Notebook: a two-helix minibinder on a helical face of a Bacillaceae DNA starvation/stationary phase protection protein

The chemical problem here is a mixed surface. The target, a DNA starvation/stationary phase protection protein from Bacillaceae, offers a helical face where aromatic side chains sit among charges of both signs. A binder must cover the greasy parts without stranding its own charges. The structures and the outcomes below are all computed, and no affinity has been measured.

Target sequence: MRGDVLVSNQLHTFLNQQVANFAVLTEKLHHFHYYVNGTSFFTLHNELREEFKYSFERVDDFSERLLMVGGKPITSLKEYLEHTTLVENQKEFKDAQSMLETVIKDYTQLVSELKTGIELADAANDPVSEDFFIGIITYFEDRIWQFKSFLGK

Starting binder, 92 residues: GREEFEEAIEELMEEFGEIMEEAFEAFFEGREERVEEIAEASKGNDPAGKRMAAALLAEMRKERRAFFQFAEEMDEEFEAELEELEEEAEEQ

A model of the two together, with the target as the first chain:
Amino acid sequence: MRGDVLVSNQLHTFLNQQVANFAVLTEKLHHFHYYVNGTSFFTLHNELREEFKYSFERVDDFSERLLMVGGKPITSLKEYLEHTTLVENQKEFKDAQSMLETVIKDYTQLVSELKTGIELADAANDPVSEDFFIGIITYFEDRIWQFKSFLGK
Amino acid sequence: GREEFEEAIEELMEEFGEIMEEAFEAFFEGREERVEEIAEASKGNDPAGKRMAAALLAEMRKERRAFFQFAEEMDEEFEAELEELEEEAEEQ
Repeated sequence: MRGDVLVSNQLHTFLNQQVANFAVLTEKLHHFHYYVNGTSFFTLHNELREEFKYSFERVDDFSERLLMVGGKPITSLKEYLEHTTLVENQKEFKDAQSMLETVIKDYTQLVSELKTGIELADAANDPVSEDFFIGIITYFEDRIWQFKSFLGK
Repeated sequence: GREEFEEAIEELMEEFGEIMEEAFEAFFEGREERVEEIAEASKGNDPAGKRMAAALLAEMRKERRAFFQFAEEMDEEFEAELEELEEEAEEQ
């Protein structure tokens, strides 16, 4: 009984952490989309557009999931920065490679966190949240592979 | 020449980047009240509260779709401006 409340609170905290993470990730990807330059500019500009759109939609998906399971999503930029586990972009990046390496690092970290979230969802008997996390992991692992292949030289 | 073309692209990217950054901030901040209303309506197990929460959620999804449409229109405008800059550079 008290264990059930603790498990639900852990899942709510995790979902809110992901609200913050995807809000911060959206801003990071938006910056890369509009500031990437160099010999691969046109290719990366288009790819990064898709990435920030994906991330932006996940902010609402996590927020809505949190509401559905009885939690309250955070909504302010201050709260996003306080709760995120991601690091904000530095003000200047040397080149597109360093931007993509940051994307790969962030996606890899979020995959690891979402795998932990699967354990929390399982403990809470929440297969809907589990399925939701798996879908995002699938997307990110595919993109990590693609971006690493792009940099593979 | 090429240096002027690259500076024009950088200026265009900065302009649209600032527009979208402000739009993202406004969108996230604008839904705070609705999120709080949904959370409050969802606390009870009563059918009226659940209907209100569902209606508010539908409004949030509609606002998200409108924001996506705005973002796509801005992206299309950016691409059109970029194409014009490329054509001007080729003519010189």

On the target, Tyr34, Tyr35, Phe41 and Phe42 form one aromatic region, and Phe52 and Phe56 another. Asp60 and Glu64 supply negative charge; Arg49, Lys53 and Lys72 supply positive charge. The binder lays two helices across this face. Its helix 1 brings Met13, Phe16, Phe24, Phe27, Phe28 and Arg31, and its helix 2 brings Arg64, Phe68, Asp75, Phe78 and Leu82. The starting binder is the first reference, and each mutant is compared with the reference of its moment.

1. The change is R64F, on helix 2 of the binder. If you make R64F in this binder, predicted binding to the target stays put. Arg64 forms salt bridges with the target's Asp60, Asp61 and Glu64. Phe64 gives these up and lies against the target's Phe56, Glu57 and Asp60 instead. The new packing probably offsets the lost charge pairing. The reference is unchanged.

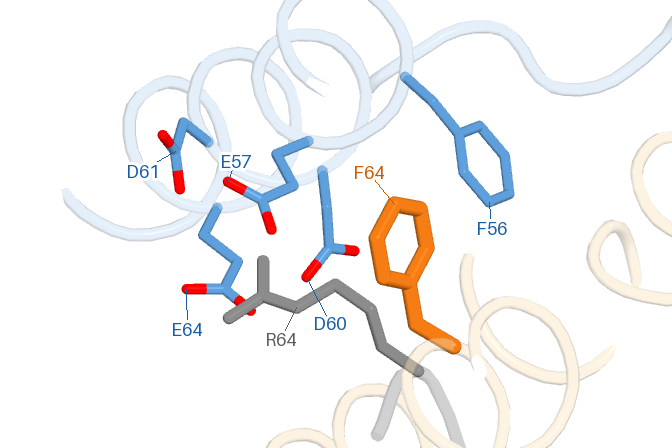
Close-up of R64F, with the old side chain gray, the new one orange and the target's Phe56, Glu57, Asp60, Asp61 and Glu64 blue. The close-ups each come from a single predicted structure, whose polar contacts are dashed; the discussion ignores those that don't recur across predictions.

2. The change is M13K, on helix 1 of the binder. The modelled interface for M13K is likely better than that of the reference. Met13 rests on the target's Tyr34, Tyr35 and Phe41. Lys13 keeps all three contacts and adds a hydrogen bond to the backbone of the target's Val36. That bond is a plausible reason for the gain, since methionine has no charged group to offer there. M13K is carried forward.

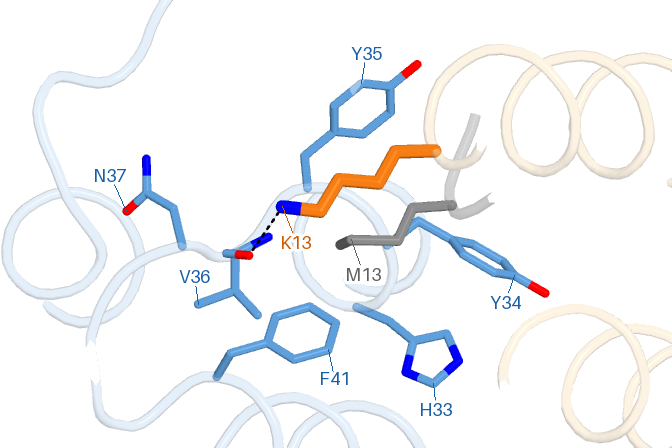
Close-up of M13K with the target's His33, Tyr34, Tyr35, Val36, Asn37 and Phe41.

3. The change is L57F, on helix 2 of the binder. Computed binding verdict, L57F in the binder: steady. Leu57 touches the target's Glu64, and Phe57 touches Glu64 and also reaches the target's Leu67. The larger ring finds one more greasy neighbor, yet this appears to be worth little. The reference stays as it was.

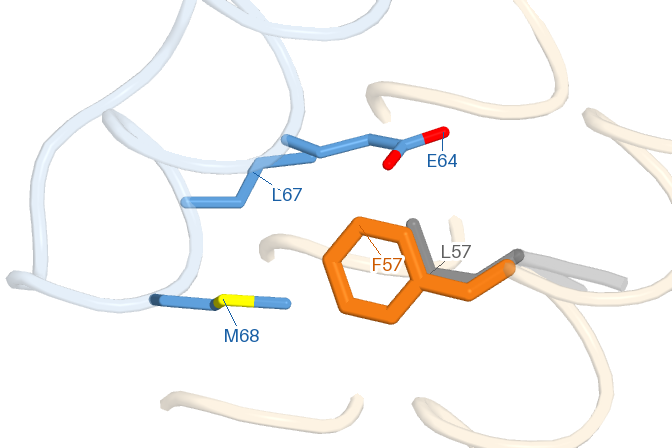
Close-up of L57F with the target's Glu64, Leu67 and Met68.

4. The change is F68I, on helix 2 of the binder. There is reason to expect that F68I makes binding to the target much stronger, as the prediction puts this mutant far ahead. Phe68 and Ile68 meet the same target residues, Lys53, Phe56 and Glu57, so the contacts don't explain the size of the gain. One inference is that a smaller, non-aromatic side chain suits this spot better. F68I joins M13K in the reference.

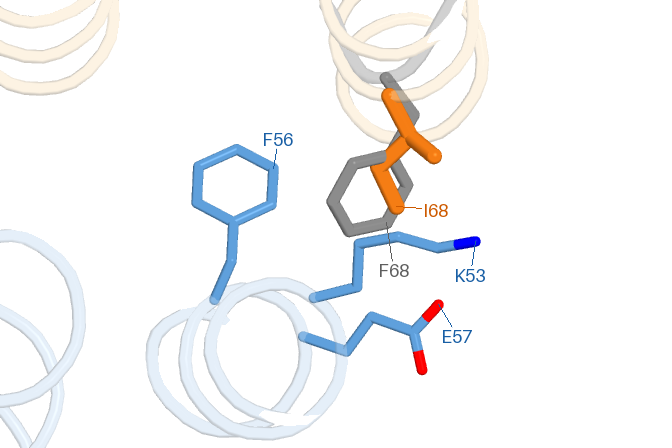
Close-up of F68I with the target's Lys53, Phe56 and Glu57.

5. The change is R64L, at a binder position already tested with phenylalanine. Predicted summary for R64L: a neutral change. In the current reference Arg64 lies along the target's Phe56, Glu57 and Asp60 and pairs its charge with Asp60. Leu64 keeps the packing and loses the salt bridge. As with R64F, the greasy contact seems able to stand in for the charge. The reference keeps Arg64.

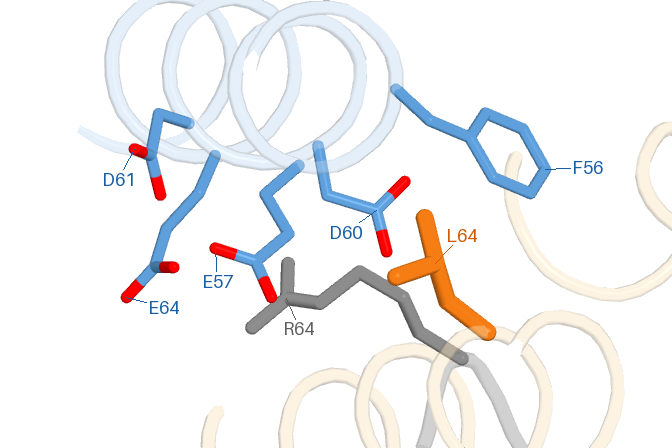
Close-up of R64L with the target's Phe56, Glu57, Asp60, Asp61 and Glu64.

6. Three changes come together: E21P and F24L on helix 1 of the binder, and R64K on helix 2. If you make E21P + F24L + R64K in this binder, predicted binding goes down sharply. In the reference, Phe24 covers the target's Thr26, His30, Phe52 and Phe56, while Glu21 only grazes His31. The mutant is not placed reliably on the target, so its contacts can't be read. Proline fits poorly inside a helix and is a natural suspect, but nothing here separates the three. The reference stands.

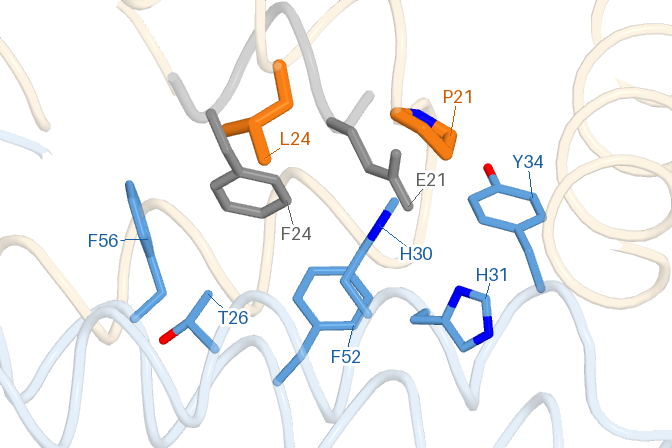
Close-up of F24L and E21P, the mutant laid onto the earlier design's pose, with the target's Thr26, His30, His31, Tyr34, Phe52 and Phe56.

7. The change is K13L, on helix 1 of the binder. The modelled interface for K13L is likely far worse than that of the reference. Lys13 bonds to the backbone of the target's Val36 and rests on Phe41; Leu13 loses both and touches the target's Tyr34. Leucine can't form the side-chain hydrogen bond, which probably matters, as it seemed to in M13K. A salt bridge between the binder's Glu36 and the target's Lys72 disappears too. Lys13 stays.

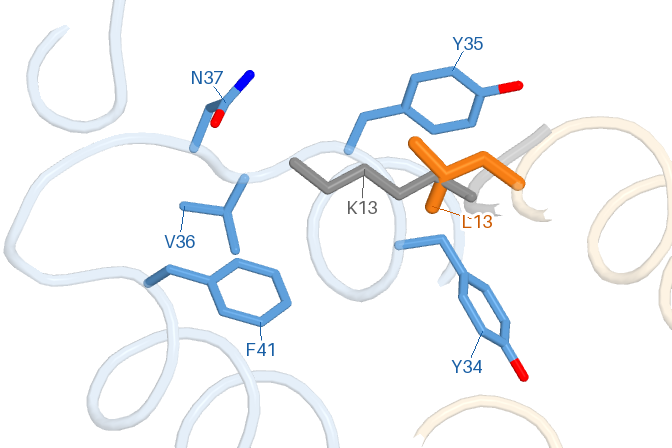
Close-up of K13L with the target's Tyr34, Tyr35, Val36, Asn37 and Phe41.

8. The change is F27V, on helix 1 of the binder. Computed binding verdict, F27V in the binder: much worsened. Phe27 lies against the target's Phe56, and Val27 still touches it. Valine is smaller and has no ring, so it probably covers that aromatic less well. The binder's Ile68 also loses its contact with the target's Glu57. The reference keeps Phe27.

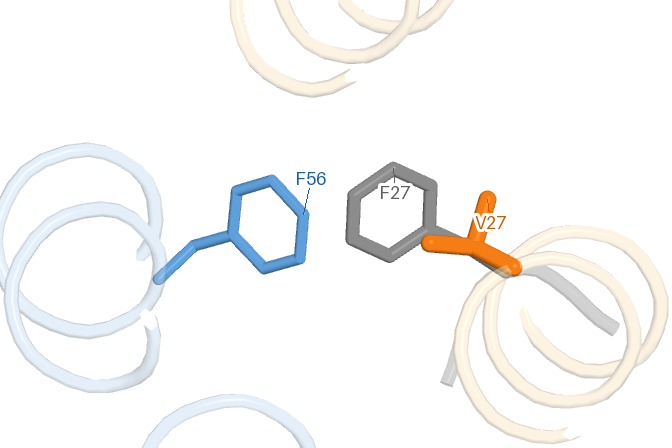
Close-up of F27V with the target's Phe56.

9. The change is R31W, on helix 1 of the binder. There is reason to expect that R31W makes binding to the target much weaker, by a large predicted margin. Arg31 forms a salt bridge with the target's Asp60. Trp31 packs on Asp60 and Ser63 but brings no positive charge, so the acid probably loses its partner. The salt bridge from the binder's Glu36 to the target's Lys72 goes as well. Arg31 stays.

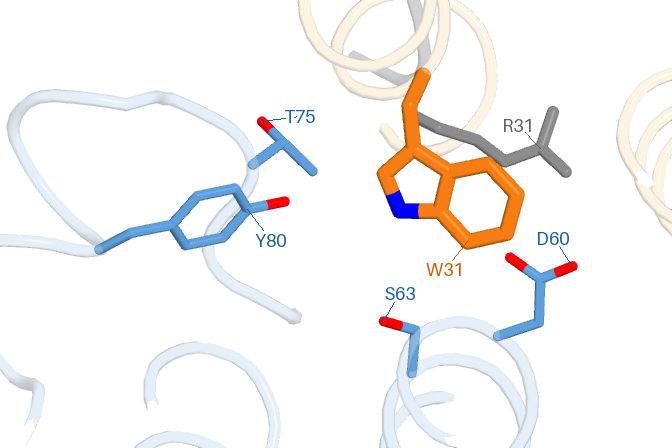
Close-up of R31W with the target's Asp60, Ser63, Thr75 and Tyr80.

10. The change is E32G, on helix 1 of the binder. Predicted summary for E32G: an improvement. Glu32 sits at the edge of the interface, with only a marginal contact to the target's Thr75, and Gly32 is just as marginal. The contacts don't account for the gain, and glycine usually makes a helix less stable, so the reason stays open. E32G is carried forward with M13K and F68I.

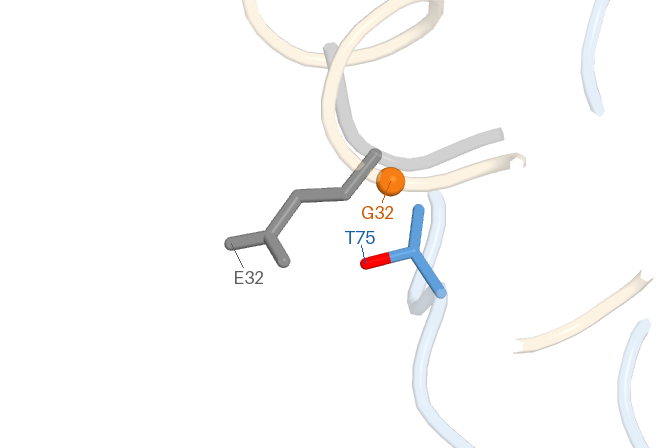
Close-up of E32G with the target's Thr75.

11. The change is I68L, on helix 2 of the binder. If you make I68L in this binder, predicted binding to the target stays put. Ile68 and Leu68 both pack on the target's Phe56 and Glu57. The two side chains are alike in size and greasiness, which probably makes them interchangeable here. The binder's Lys13 loses its contact with the target's Tyr34, at no visible cost. The reference keeps Ile68.

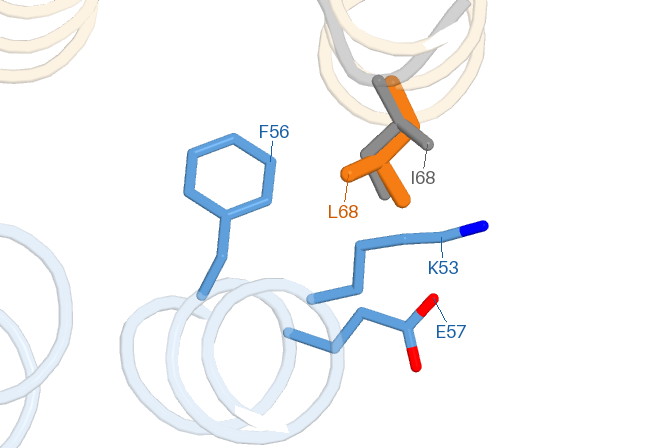
Close-up of I68L with the target's Lys53, Phe56 and Glu57.

12. The change is F78Q, on helix 2 of the binder. The modelled interface for F78Q is likely far worse than that of the reference. Phe78 sits among the target's Tyr34, Phe41 and His45; Gln78 keeps only Tyr34. A polar side chain is probably a poor partner for this aromatic group. Nearby, the binder's Leu82 loses the target's Phe42, and its Asp75 loses packing on His45. Phe78 stays.

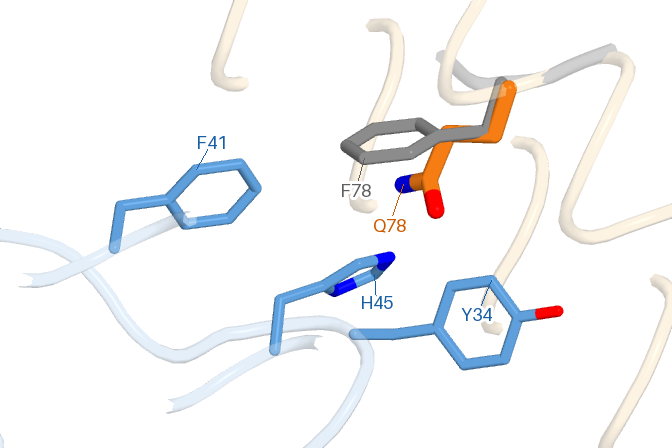
Close-up of F78Q with the target's Tyr34, Phe41 and His45.

13. The change is F5Y, near the start of helix 1 of the binder. Computed binding verdict, F5Y in the binder: steady. Neither Phe5 nor Tyr5 has a lasting contact with the target, so an added hydroxyl group here has little to act on. The reference is unchanged.

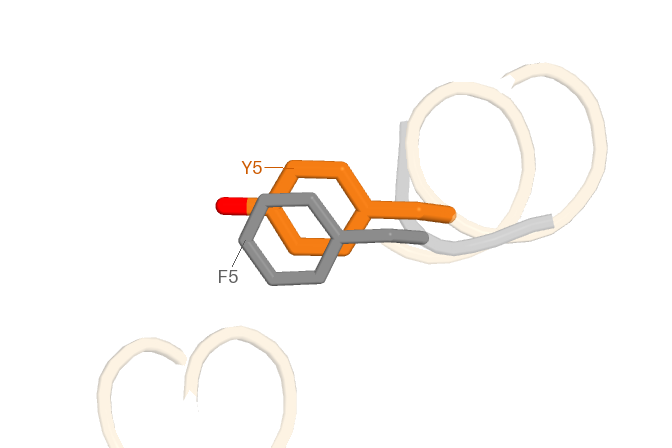
Close-up of F5Y, with no target residue close enough to be drawn.

14. The change is F24M, on helix 1 of the binder. There is reason to expect that F24M makes binding to the target neither stronger nor weaker. Phe24 covers the target's Thr26, His30, Phe52 and Phe56, while Met24 touches Glu27 and His30. Methionine is also greasy, and that may be enough at this position, even with fewer aromatic contacts. The reference keeps Phe24.

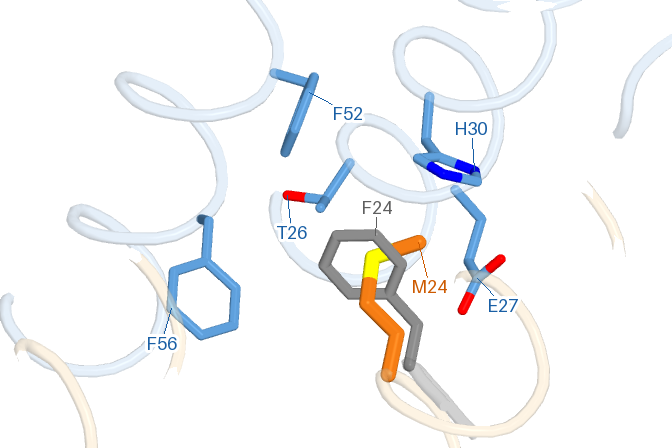
Close-up of F24M with the target's Thr26, Glu27, His30, Phe52 and Phe56.

15. Three changes come together: K13R on helix 1 of the binder, with R61K and F78W on helix 2. Predicted summary for K13R + R61K + F78W: a large setback. Arg13 bonds to the backbones of the target's Tyr34 and Val36 but leaves Phe41. Lys61 nearly loses the target's Glu64, which Arg61 holds by a salt bridge. Trp78 keeps Tyr34, Phe41 and His45. The blame can't be divided among the three, and the reference stands.

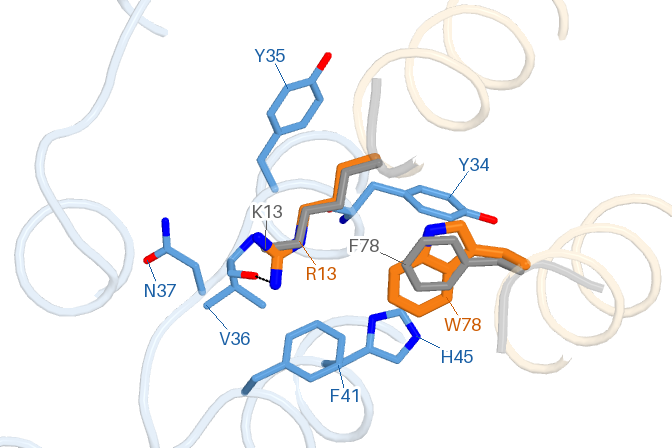
Close-up of K13R and F78W with the target's Tyr34, Tyr35, Val36, Asn37, Phe41 and His45.

16. Three changes come together, all on helix 1 of the binder: E14K, E25A and R31T. If you make E14K + E25A + R31T in this binder, predicted binding goes down by a wide margin. Each position loses hold of its target neighbor: residue 14 of Tyr35, residue 25 of Leu77, and residue 31 of Asp60, whose salt bridge vanishes. The lost charge pair echoes R31W, but the other two changes may contribute. The reference stands.

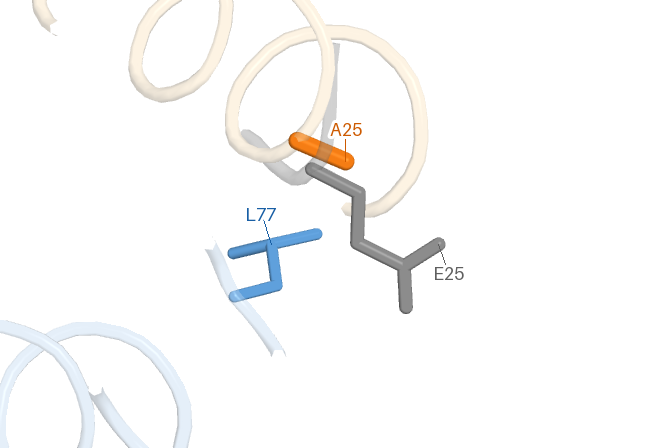
Close-up of E25A with the target's Leu77.

17. Three changes come together: F24V and A39V on helix 1 of the binder, and E72D on helix 2. The modelled interface for F24V + A39V + E72D is likely better than that of the reference. Val24 packs on the target's Glu27 and Phe52, a smaller footprint than Phe24 has. Val39 is only marginally in contact, near Leu67 and Lys72. Asp72 keeps the salt bridge with the target's Lys53. No single change can be credited, and all three are carried forward.

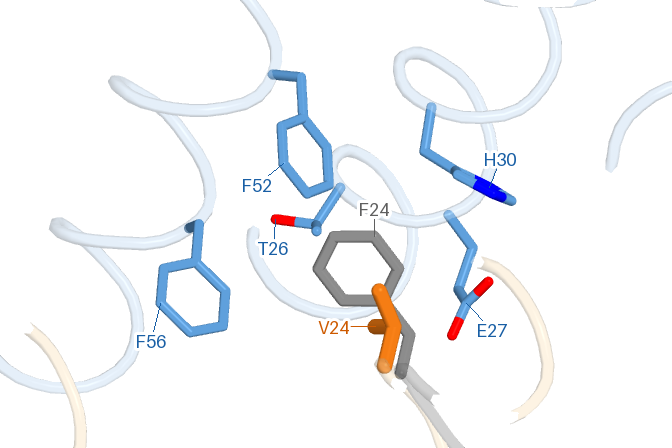
Close-up of F24V with the target's Thr26, Glu27, His30, Phe52 and Phe56.

18. Three changes come together: F16M and E21N on helix 1 of the binder, and R61N on helix 2. Computed binding verdict, F16M + E21N + R61N in the binder: worsened. Met16 still rests on the target's Tyr34. Asn21 gains a hydrogen bond to His30 and removes a negative charge from beside the target's Glu27. Asn61 loses the salt bridge with Glu64, a plausible cost, though the changes aren't separated. The reference stands.

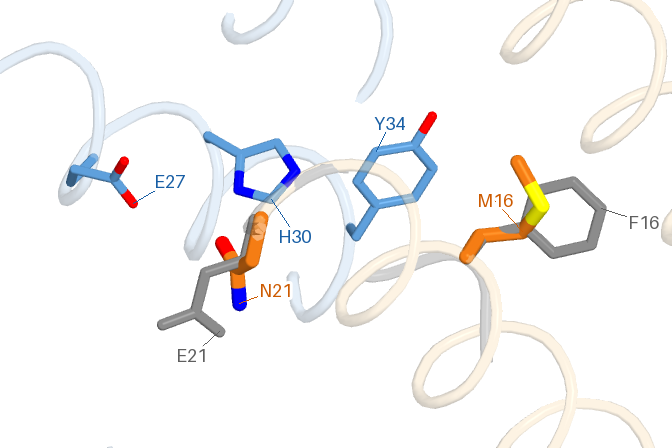
Close-up of E21N and F16M with the target's Glu27, His30 and Tyr34.

The best design overall is therefore the reference from trial 17, carrying M13K, F68I, E32G, F24V, A39V and E72D. It is predicted to be far better than the starting binder.

Final binder: GREEFEEAIEELKEEFGEIMEEAVEAFFEGRGERVEEIVEASKGNDPAGKRMAAALLAEMRKERRAFIQFADEMDEEFEAELEELEEEAEEQ

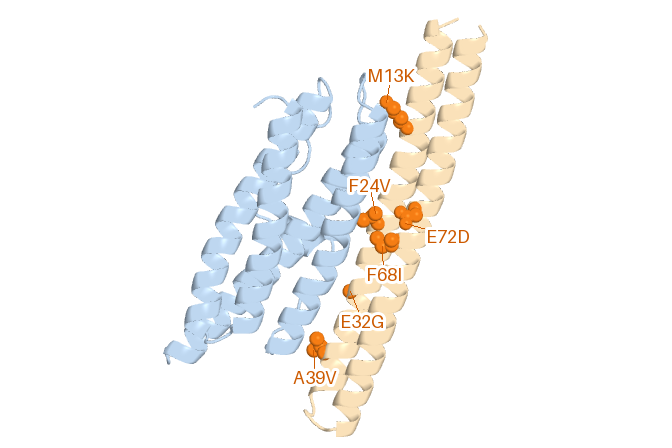
The whole final complex, target pale blue and binder pale orange, with the side chains that differ from the start as orange spheres.

What this target wants from a binder, as far as the predictions favor anything, is greasy cover over its aromatics and a few well-placed charges. Binder position 13 favors lysine, which reaches the backbone of the target's Val36; methionine and leucine both do worse, and arginine fails only in company. Position 27 favors phenylalanine against the target's Phe56, and position 78 favors an aromatic over glutamine beside Tyr34, Phe41 and His45. Tryptophan at 78 remains unsettled.

Position 31 favors arginine facing the target's Asp60: tryptophan does far worse, and threonine appears only in a losing trio. Arginine at 61, facing Glu64, is worth keeping on weaker evidence, since both of its replacements came with other changes.

Other positions are more forgiving. Position 68 favors isoleucine or leucine over phenylalanine. Position 64 accepts arginine, phenylalanine or leucine. Position 24 tolerates methionine, and valine there belongs to a winning trio. Glycine at 32 is favored without a clear reason.

The predictions advise against trimming the ring at 27, putting a polar side chain at 78, or removing the positive charge at 31. Proline within helix 1 is a risk on general grounds, though it was never tested alone.